# Minibinder substitutions against an SCP2 sterol-binding domain protein

The target was an SCP2 sterol-binding domain-containing protein from Thermomonosporaceae. Its site was a largely hydrophobic patch of helices and loops with a charged rim.

Target sequence: MTAPRPGEAVTAESVAMAFRTTYRPEAARGATVGYEVRMGDFTLRLQLTGGDLAVGAGPHPAPDPVIERLADQGVHALMTGAKTPDQALADGTVRVEGDPGLLHRFVETFRF

Starting 79-residue minibinder: MSYEEILEELKKKFGKRAEEIEKMLDTMSDRDAYEHAKMLLIYSDRITEKNLEDWLKDPRGLAKFIFKLYEEEQEKKKQ

Co-folded model of the target and the binder:
């Protein structure tokens, strides 16, 4: 198939744009947070600094937190509010390394 | 591709709807307009009328579409 394969149809660049589009700087409240988000096929780093967002592909050099997507629809469920952070952690939808309170901030900052 | 080239391709893909797309893009910053136009083109063969209507109402609709598309791709990999 010369058409894009499923993984090639949605790239880290596309998901990075989606995070930039959903970013709500007022919810970040000027916090400095270095997210590493492991999506499965790729990893993104999301750096919040004084209301500014920088998104890049690859691991964050010193993350807190690391958010790992474990279940299908996991990030989508969080960003729509279909699952709360507590529900997602409890049922294995996502895993967090570091401060789990920063997962709550994440869903307030990046939402549809 | 330049922004102008992207707009030319969007006209081919979306026909008359390209006028509505350009109006929405004009409401955005230059950076946002470029990124959204590029993503609309990249995924144009997969965007339905409903997805386009969602985006025309709220640019976050394209982000929602992209996340949903990624999750669908991940589900298919497990099959």
């Amino acid at each position: 198939m010369t058409a894009p394969r499923p993984g090639e149809a949605v790239t880290a660049e596309s998901v990075a744009m989606a995070f930039r589009t959903t970013y709500r700087p007022e919810a970040a409240r000027g916090a400095t947070v270095g997210y590493e988000v492991r999506m499965g096929d790729f990893t993104l780093r999301l750096q919040l600094t004084g209301g500014d967002l920088a998104v890049g592909a690859g691991p964050h050099p010193a993350p807190d937190p690391v958010i790992e997507r474990l279940a299908d629809q996991g990030v989508h469920a969080l960003m729509t509010g279909a699952k709360t952070p507590d529900q997602a952690l409890a049922d294995g939808t996502v895993r967090v390394e570091g401060d789990p309170g920063l997962l709550h901030r994440f869903v307030e900052t990046f939402r549809f | 591709m330049s922004y102008e080239e992207i707009l030319e391709e969007l006209k081919k893909k979306f026909g008359k709807r390209a006028e509505e797309i350009e109006k929405m893009l004009d409401t955005m910053s230059d950076r946002d307009a470029y990124e959204h136009a590029k993503m609309l083109l990249i995924y144009s063969d997969r965007i339905t009328e409903k997805n386009l209507e969602d985006w025309l109402k709220d640019p976050r609709g394209l982000a929602k579409f992209i996340f949903k598309l990624y999750e669908e791709e991940q589900e298919k990999k497990k099959q």

All structures and binding effects here came from computation rather than measurement.

Initially, binder helix 3 lay along the target helix bearing Glu13, Met17 and Arg20, while binder helix 5 ran from target Phe112 to Asp72. Each variant was built on the running best, beginning with this design.

## E72Y and Q74T

E72Y with Q74T likely made the binder far looser than the starting design. Binder Gln74 had hydrogen-bonded to target Asp41 and rested against Arg69, whereas the shorter threonine only grazed Arg69. Binder Glu72 had brushed target Gln73, and tyrosine found no steady partner. Lost reach may have mattered, but neither substitution was tested alone.

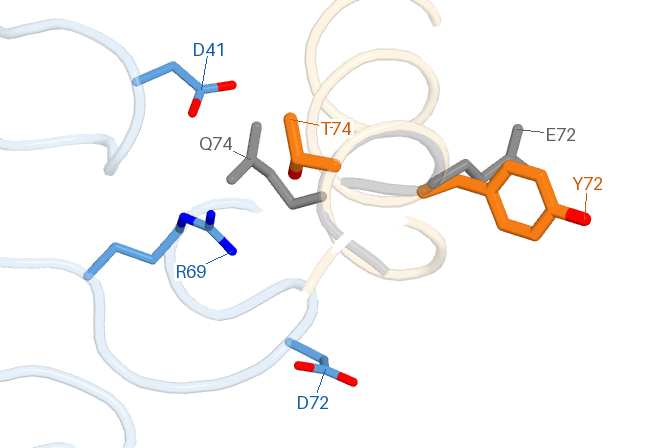
Q74T and E72Y near target Asp41, Arg69 and Asp72, with old side chains gray, new ones orange and target residues blue. In every panel, a dashed line is a polar contact in that particular model; the description keeps to bonds found in a majority of the models.

## K68L and Q74W

Following K68L and Q74W, the complex showed impaired predicted binding. Binder Leu68 settled against target His76, which lysine had only skimmed. Binder Trp74 lay against target Gly40 and Arg69 but lacked glutamine's hydrogen bond to Asp41. Helix 3 also lost polar links to target Glu13 and Thr21, and the added packing apparently did not compensate.

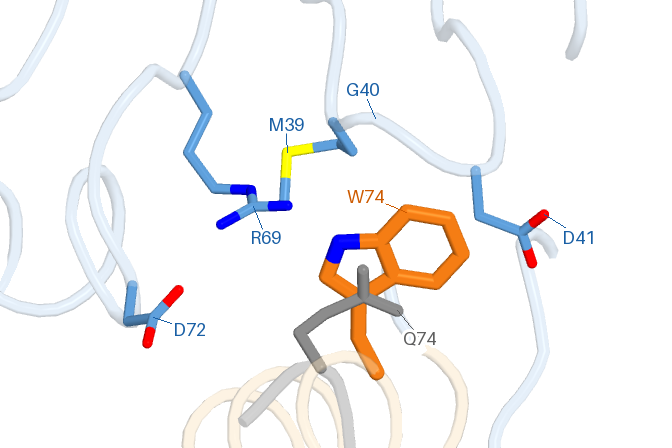
Q74W beside target Gly40, Asp41 and Arg69.

## I47M and K78R

Judged against the running best, the I47M and K78R variant's modelled hold was firmer. Binder Arg78 kept lysine's salt bridge to target Asp72, while binder loop position 47 made no steady contact before or after. Binder Glu71 gained a hydrogen bond to the target His76 backbone. Arginine's guanidinium group may suit the carboxylate better, though its share of the gain was unknown. Both substitutions were carried forward.

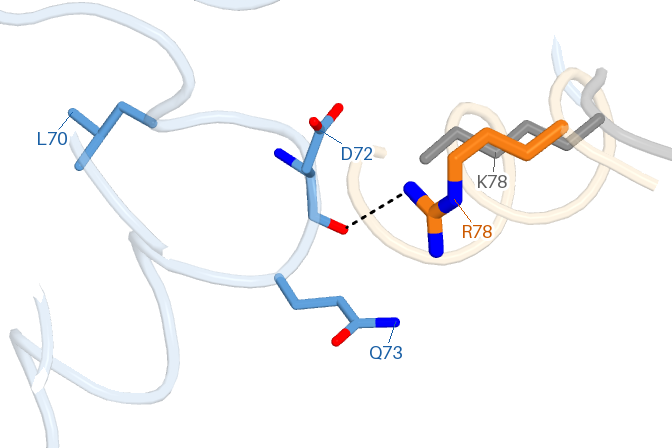
K78R with target Leu70, Asp72 and Gln73.

## M24V and E75K

Predicted affinity with M24V and E75K was severely compromised. Binder position 75 only brushed target Gln73 with either charge, and binder position 24 had no lasting target contact. These contacts did not explain the drop. A short, branched valine might have disturbed helix 2 within the binder's own fold.

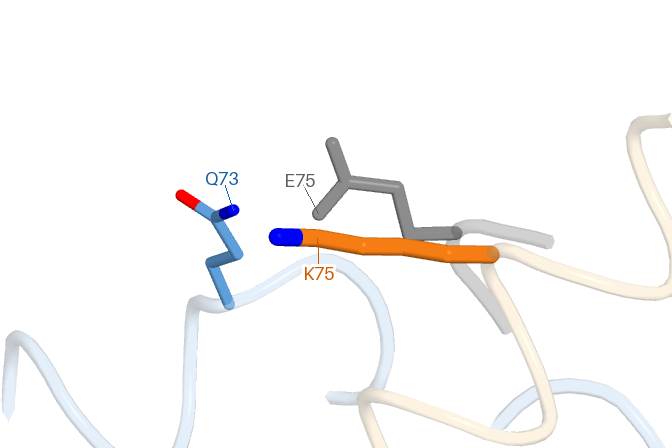
E75K near target Gln73.

## N51D and E75K

Introducing N51D and E75K left computed affinity about unchanged. Binder position 51 remained off the interface, and Lys75 gave up glutamate's faint touch on target Gln73. Since E75K was tolerated here, M24V became the likelier cause of the previous loss. The running best stayed as it was.

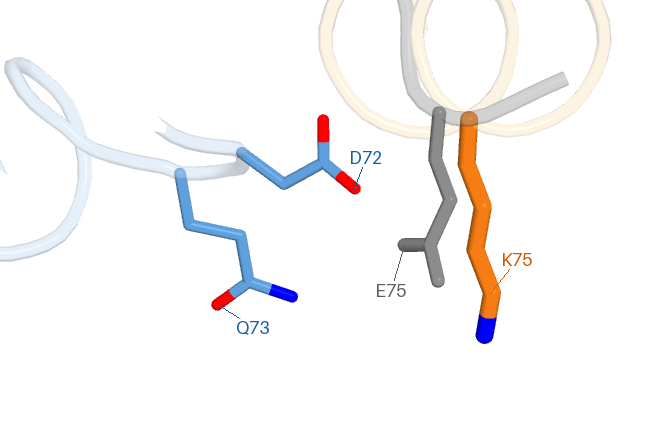
E75K near target Asp72 and Gln73.

## E71L and R78W

E71L with R78W likely made the binder much looser than the running best. Binder Glu71 had hydrogen-bonded to the backbone of target Val75 and His76, while leucine could only lean on Gln73 and His76. Binder Trp78 lost the salt bridge to target Asp72 and found no replacement. Placing two hydrophobic groups along this polar edge plausibly cost binding.

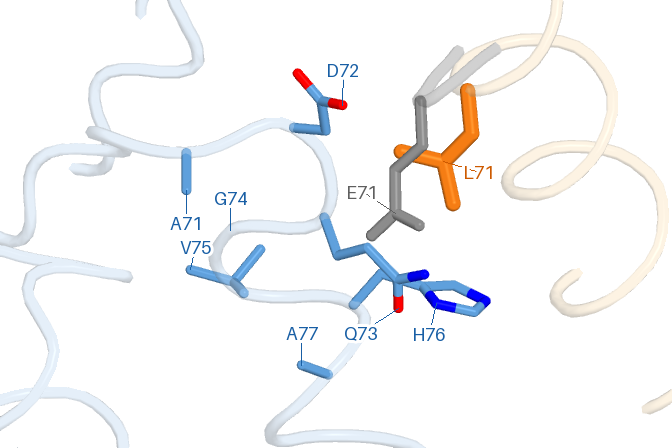
E71L beside target Gln73, Val75 and His76.

## H36N and F67M

Following H36N and F67M, modelled binding was impaired. Binder His36 had hydrogen-bonded to target Thr21, which asparagine scarcely reached. Binder Met67 stayed in the hydrophobic patch but traded phenylalanine's contacts with target Phe19, Met39 and Met79 for Val15 and His76. Either the missing bond or methionine's greater flexibility could have been responsible.

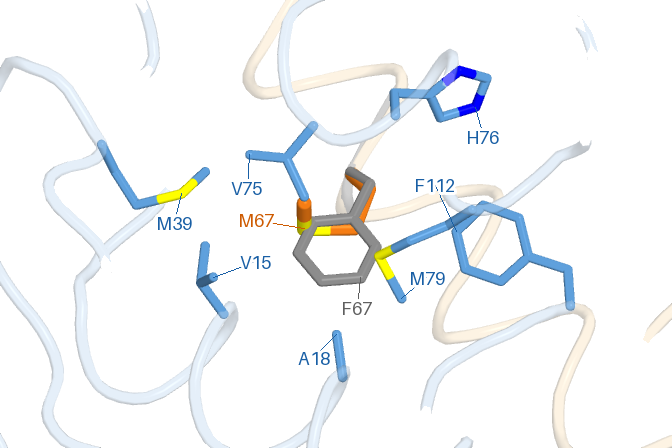
F67M among target Val15, Ala18, Val75, Met79 and Phe112.

## D32M and W55Y

Compared with the running best, the D32M and W55Y variant had a firmer predicted hold. Binder Asp32 had lacked a steady partner, whereas methionine lay against target Arg20, whose side chain offers a nonpolar stem beneath its charge. Binder position 55 stayed off the interface, and binder Tyr43 regained contact with target Val10. The added packing may have helped, although an indirect effect of W55Y remained possible. Both substitutions were carried forward.

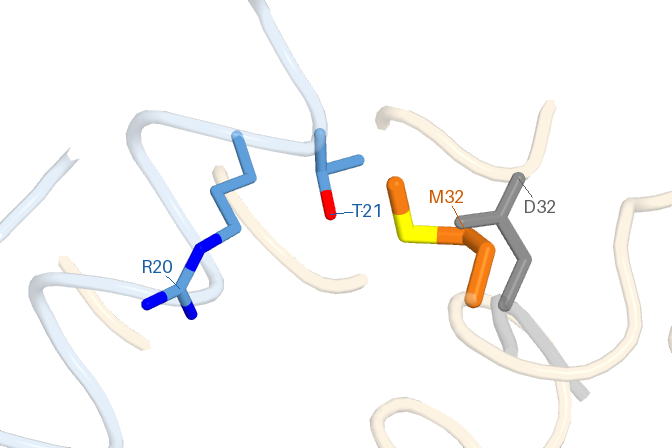
D32M beside target Arg20 and Thr21.

## A63S and K77L

Computed affinity for A63S with K77L was badly compromised. Binder Ala63 had fitted against target Ala18 and Thr21, and serine added hydrogen bonds to Thr21, Thr22 and the Ala18 backbone. However, binder His36 lost its bond to target Thr21, and binder Leu77 could not keep lysine's salt bridge to target Asp41. Burying a hydroxyl costs its bonds to water, so the new bonds may have repaid little of these losses.

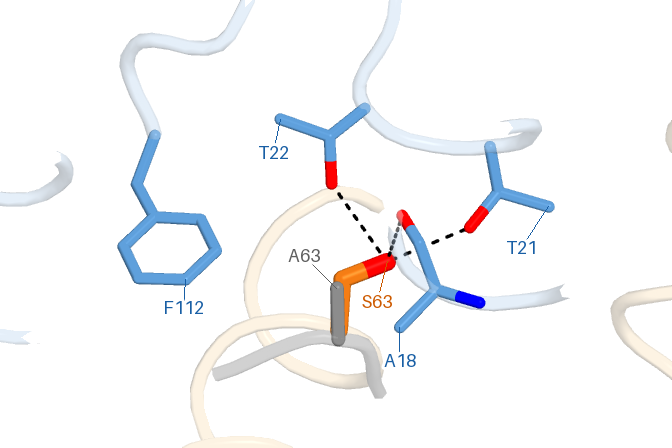
A63S with target Ala18, Thr21, Thr22 and Phe112.

## M39F and Y70T

Introducing M39F and Y70T sharply decreased predicted affinity. Binder Phe39 covered the same target residues as methionine had: Glu13, Ser14 and Met17. Binder Tyr70 had nestled among target Val10, Met39, Phe42 and Ala71, hydrogen-bonding to the backbone of target Met39 and Asp41. Threonine retained only the Phe42 contact, making Y70T the more probable cause.

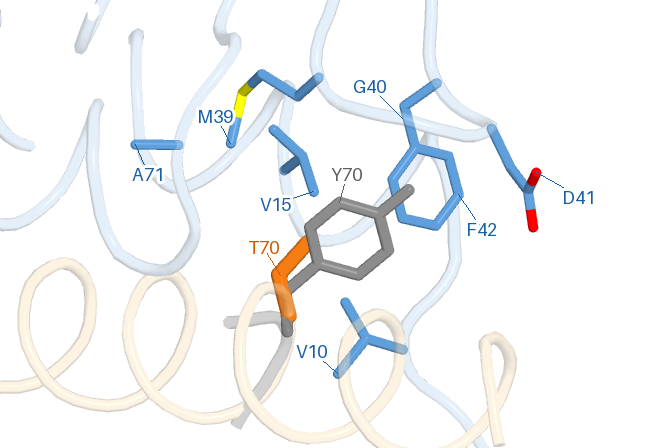
Y70T among target Val10, Met39, Asp41 and Phe42.

## E9V and R60E

E9V with R60E likely produced a far looser binder. Binder Arg60 had sat near the like charge of target Arg24 while resting on that residue and Phe112. Glutamate formed a salt bridge with target Arg24 and touched Thr22, but left Phe112. Binder position 9 made no steady contact either way. Lost packing or an effect of valine on helix 1 may have outweighed the better charge match.

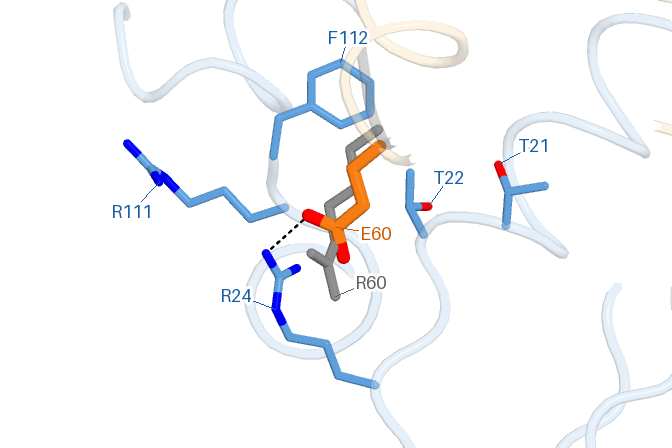
R60E near target Thr22, Arg24 and Phe112.

## I42V and L62F

After I42V and L62F, the complex showed weaker computed binding. Binder position 42 still only grazed target Glu8, and binder Phe62 met target Met17 as leucine had. These direct contacts offered no explanation, though the larger ring may have nudged helix 5, which lost its contacts with target Ala71.

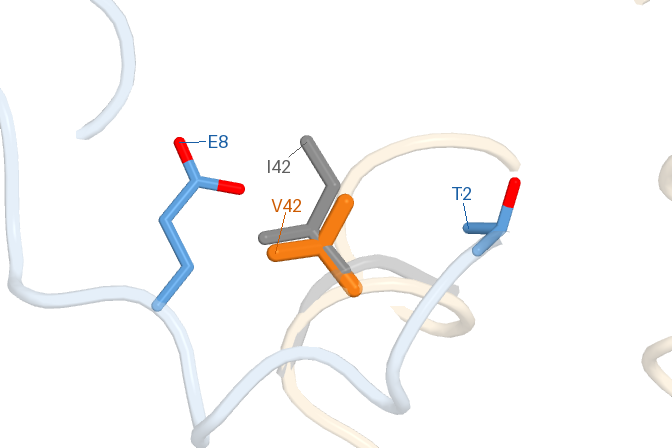
I42V near target Thr2 and Glu8.

## I66F and E73I

Against the running best, the I66F and E73I variant's expected hold was far looser. Binder Ile66 had fitted against target Ser14, Val15 and Ala18, whereas phenylalanine met Ser14 and Met17, perhaps too bulky for the original space. Binder Ile73 still touched target Ala9 but lost glutamate's packing and hydrogen bond at the Val10 backbone. Either change could have contributed.

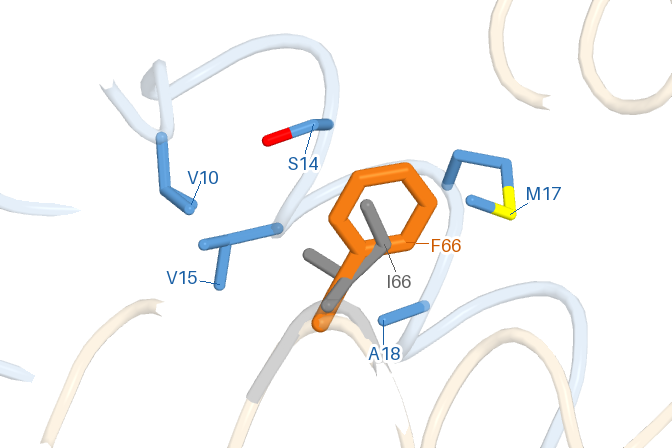
I66F beside target Ser14, Val15, Met17 and Ala18.

## F67L and R78H

Predicted affinity for F67L with R78H was essentially unaltered. Binder Leu67 kept target Val15, Ala18, Met79 and Phe112 while losing Phe19 and Val75. Binder His78 replaced the salt bridge to target Asp72 with a hydrogen bond. Each apparently preserved enough of the original chemistry, but neither was adopted.

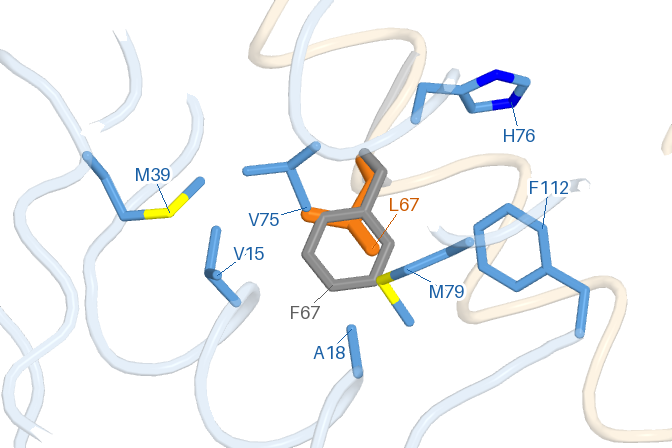
F67L among target Val15, Ala18, Met79 and Phe112.

## I42H and E71N

Introducing I42H and E71N left modelled affinity about the same. Binder His42 lost a marginal contact with target Glu8. Binder Asn71 stayed against target Gln73 without glutamate's bonds to the Val75 and His76 backbone. Those bonds thus seemed dispensable, suggesting that the earlier E71L and R78W loss arose from leucine's nonpolar character or from the tryptophan. The running best was retained.

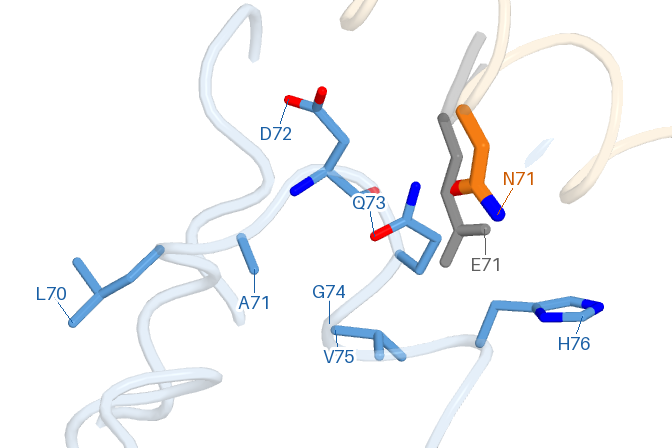
E71N beside target Gln73, Val75 and His76.

## K38F and Y70D

K38F with Y70D likely made the binder looser than the running best. Binder Phe38 exchanged a salt bridge to target Glu13 for contact with Met1. Binder Asp70 kept target Val10 and paired with Arg69, but lost tyrosine's other packing and its backbone hydrogen bonds. As with Y70T, a small side chain seemed a poor replacement for the ring, although K38F may have shared the cost.

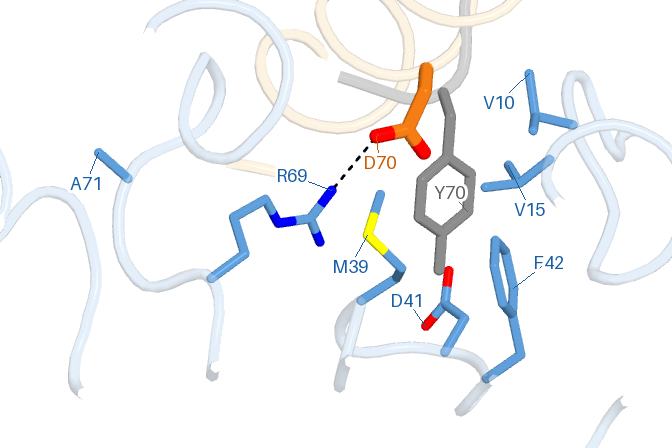
Y70D among target Val10, Met39, Phe42 and Arg69.

## The final design

The overall best carried D32M, I47M, W55Y and K78R. It was predicted to bind far better than the start, with a confidently modelled interface.

Final sequence: MSYEEILEELKKKFGKRAEEIEKMLDTMSDRMAYEHAKMLLIYSDRMTEKNLEDYLKDPRGLAKFIFKLYEEEQEKKRQ

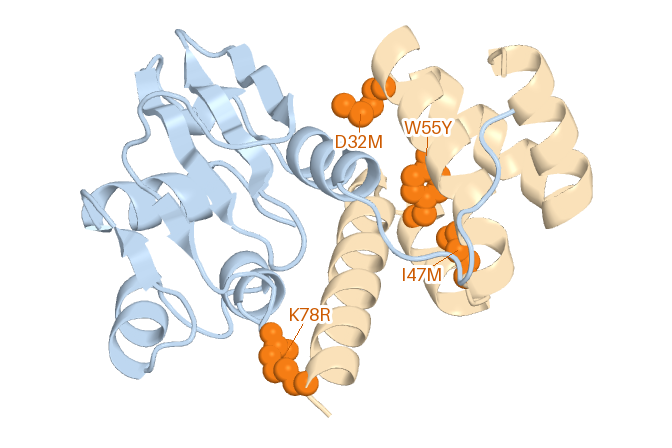
The final complex, with the target pale blue, the binder pale orange and side chains that differ from the start as orange spheres.

## What the predictions favored

Because substitutions came in pairs, preferences at single positions remained inferences. At the centre, the predictions favored hydrophobic side chains sized to fit: binder Leu62, Ala63, Ile66, and phenylalanine or leucine at 67. Binder Tyr70 supplied both a ring for packing and a hydroxyl for the target backbone.

Around the rim, they favored binder Met32 against target Arg20, binder His36 at target Thr21, and binder Arg60 against target Phe112. Binder Lys38, Lys77 and Arg78 matched target Glu13, Asp41 and Asp72, respectively. Histidine was tolerated at binder position 78 and asparagine at 71, while Glu73 and Gln74 were best retained.

The predictions argued against shrinking binder Tyr70, putting aromatic bulk at 62 or 66, and replacing polar rim contacts with hydrophobic ones. They also cautioned against valine at binder position 24, away from the interface, and against trading established packing for a new salt bridge.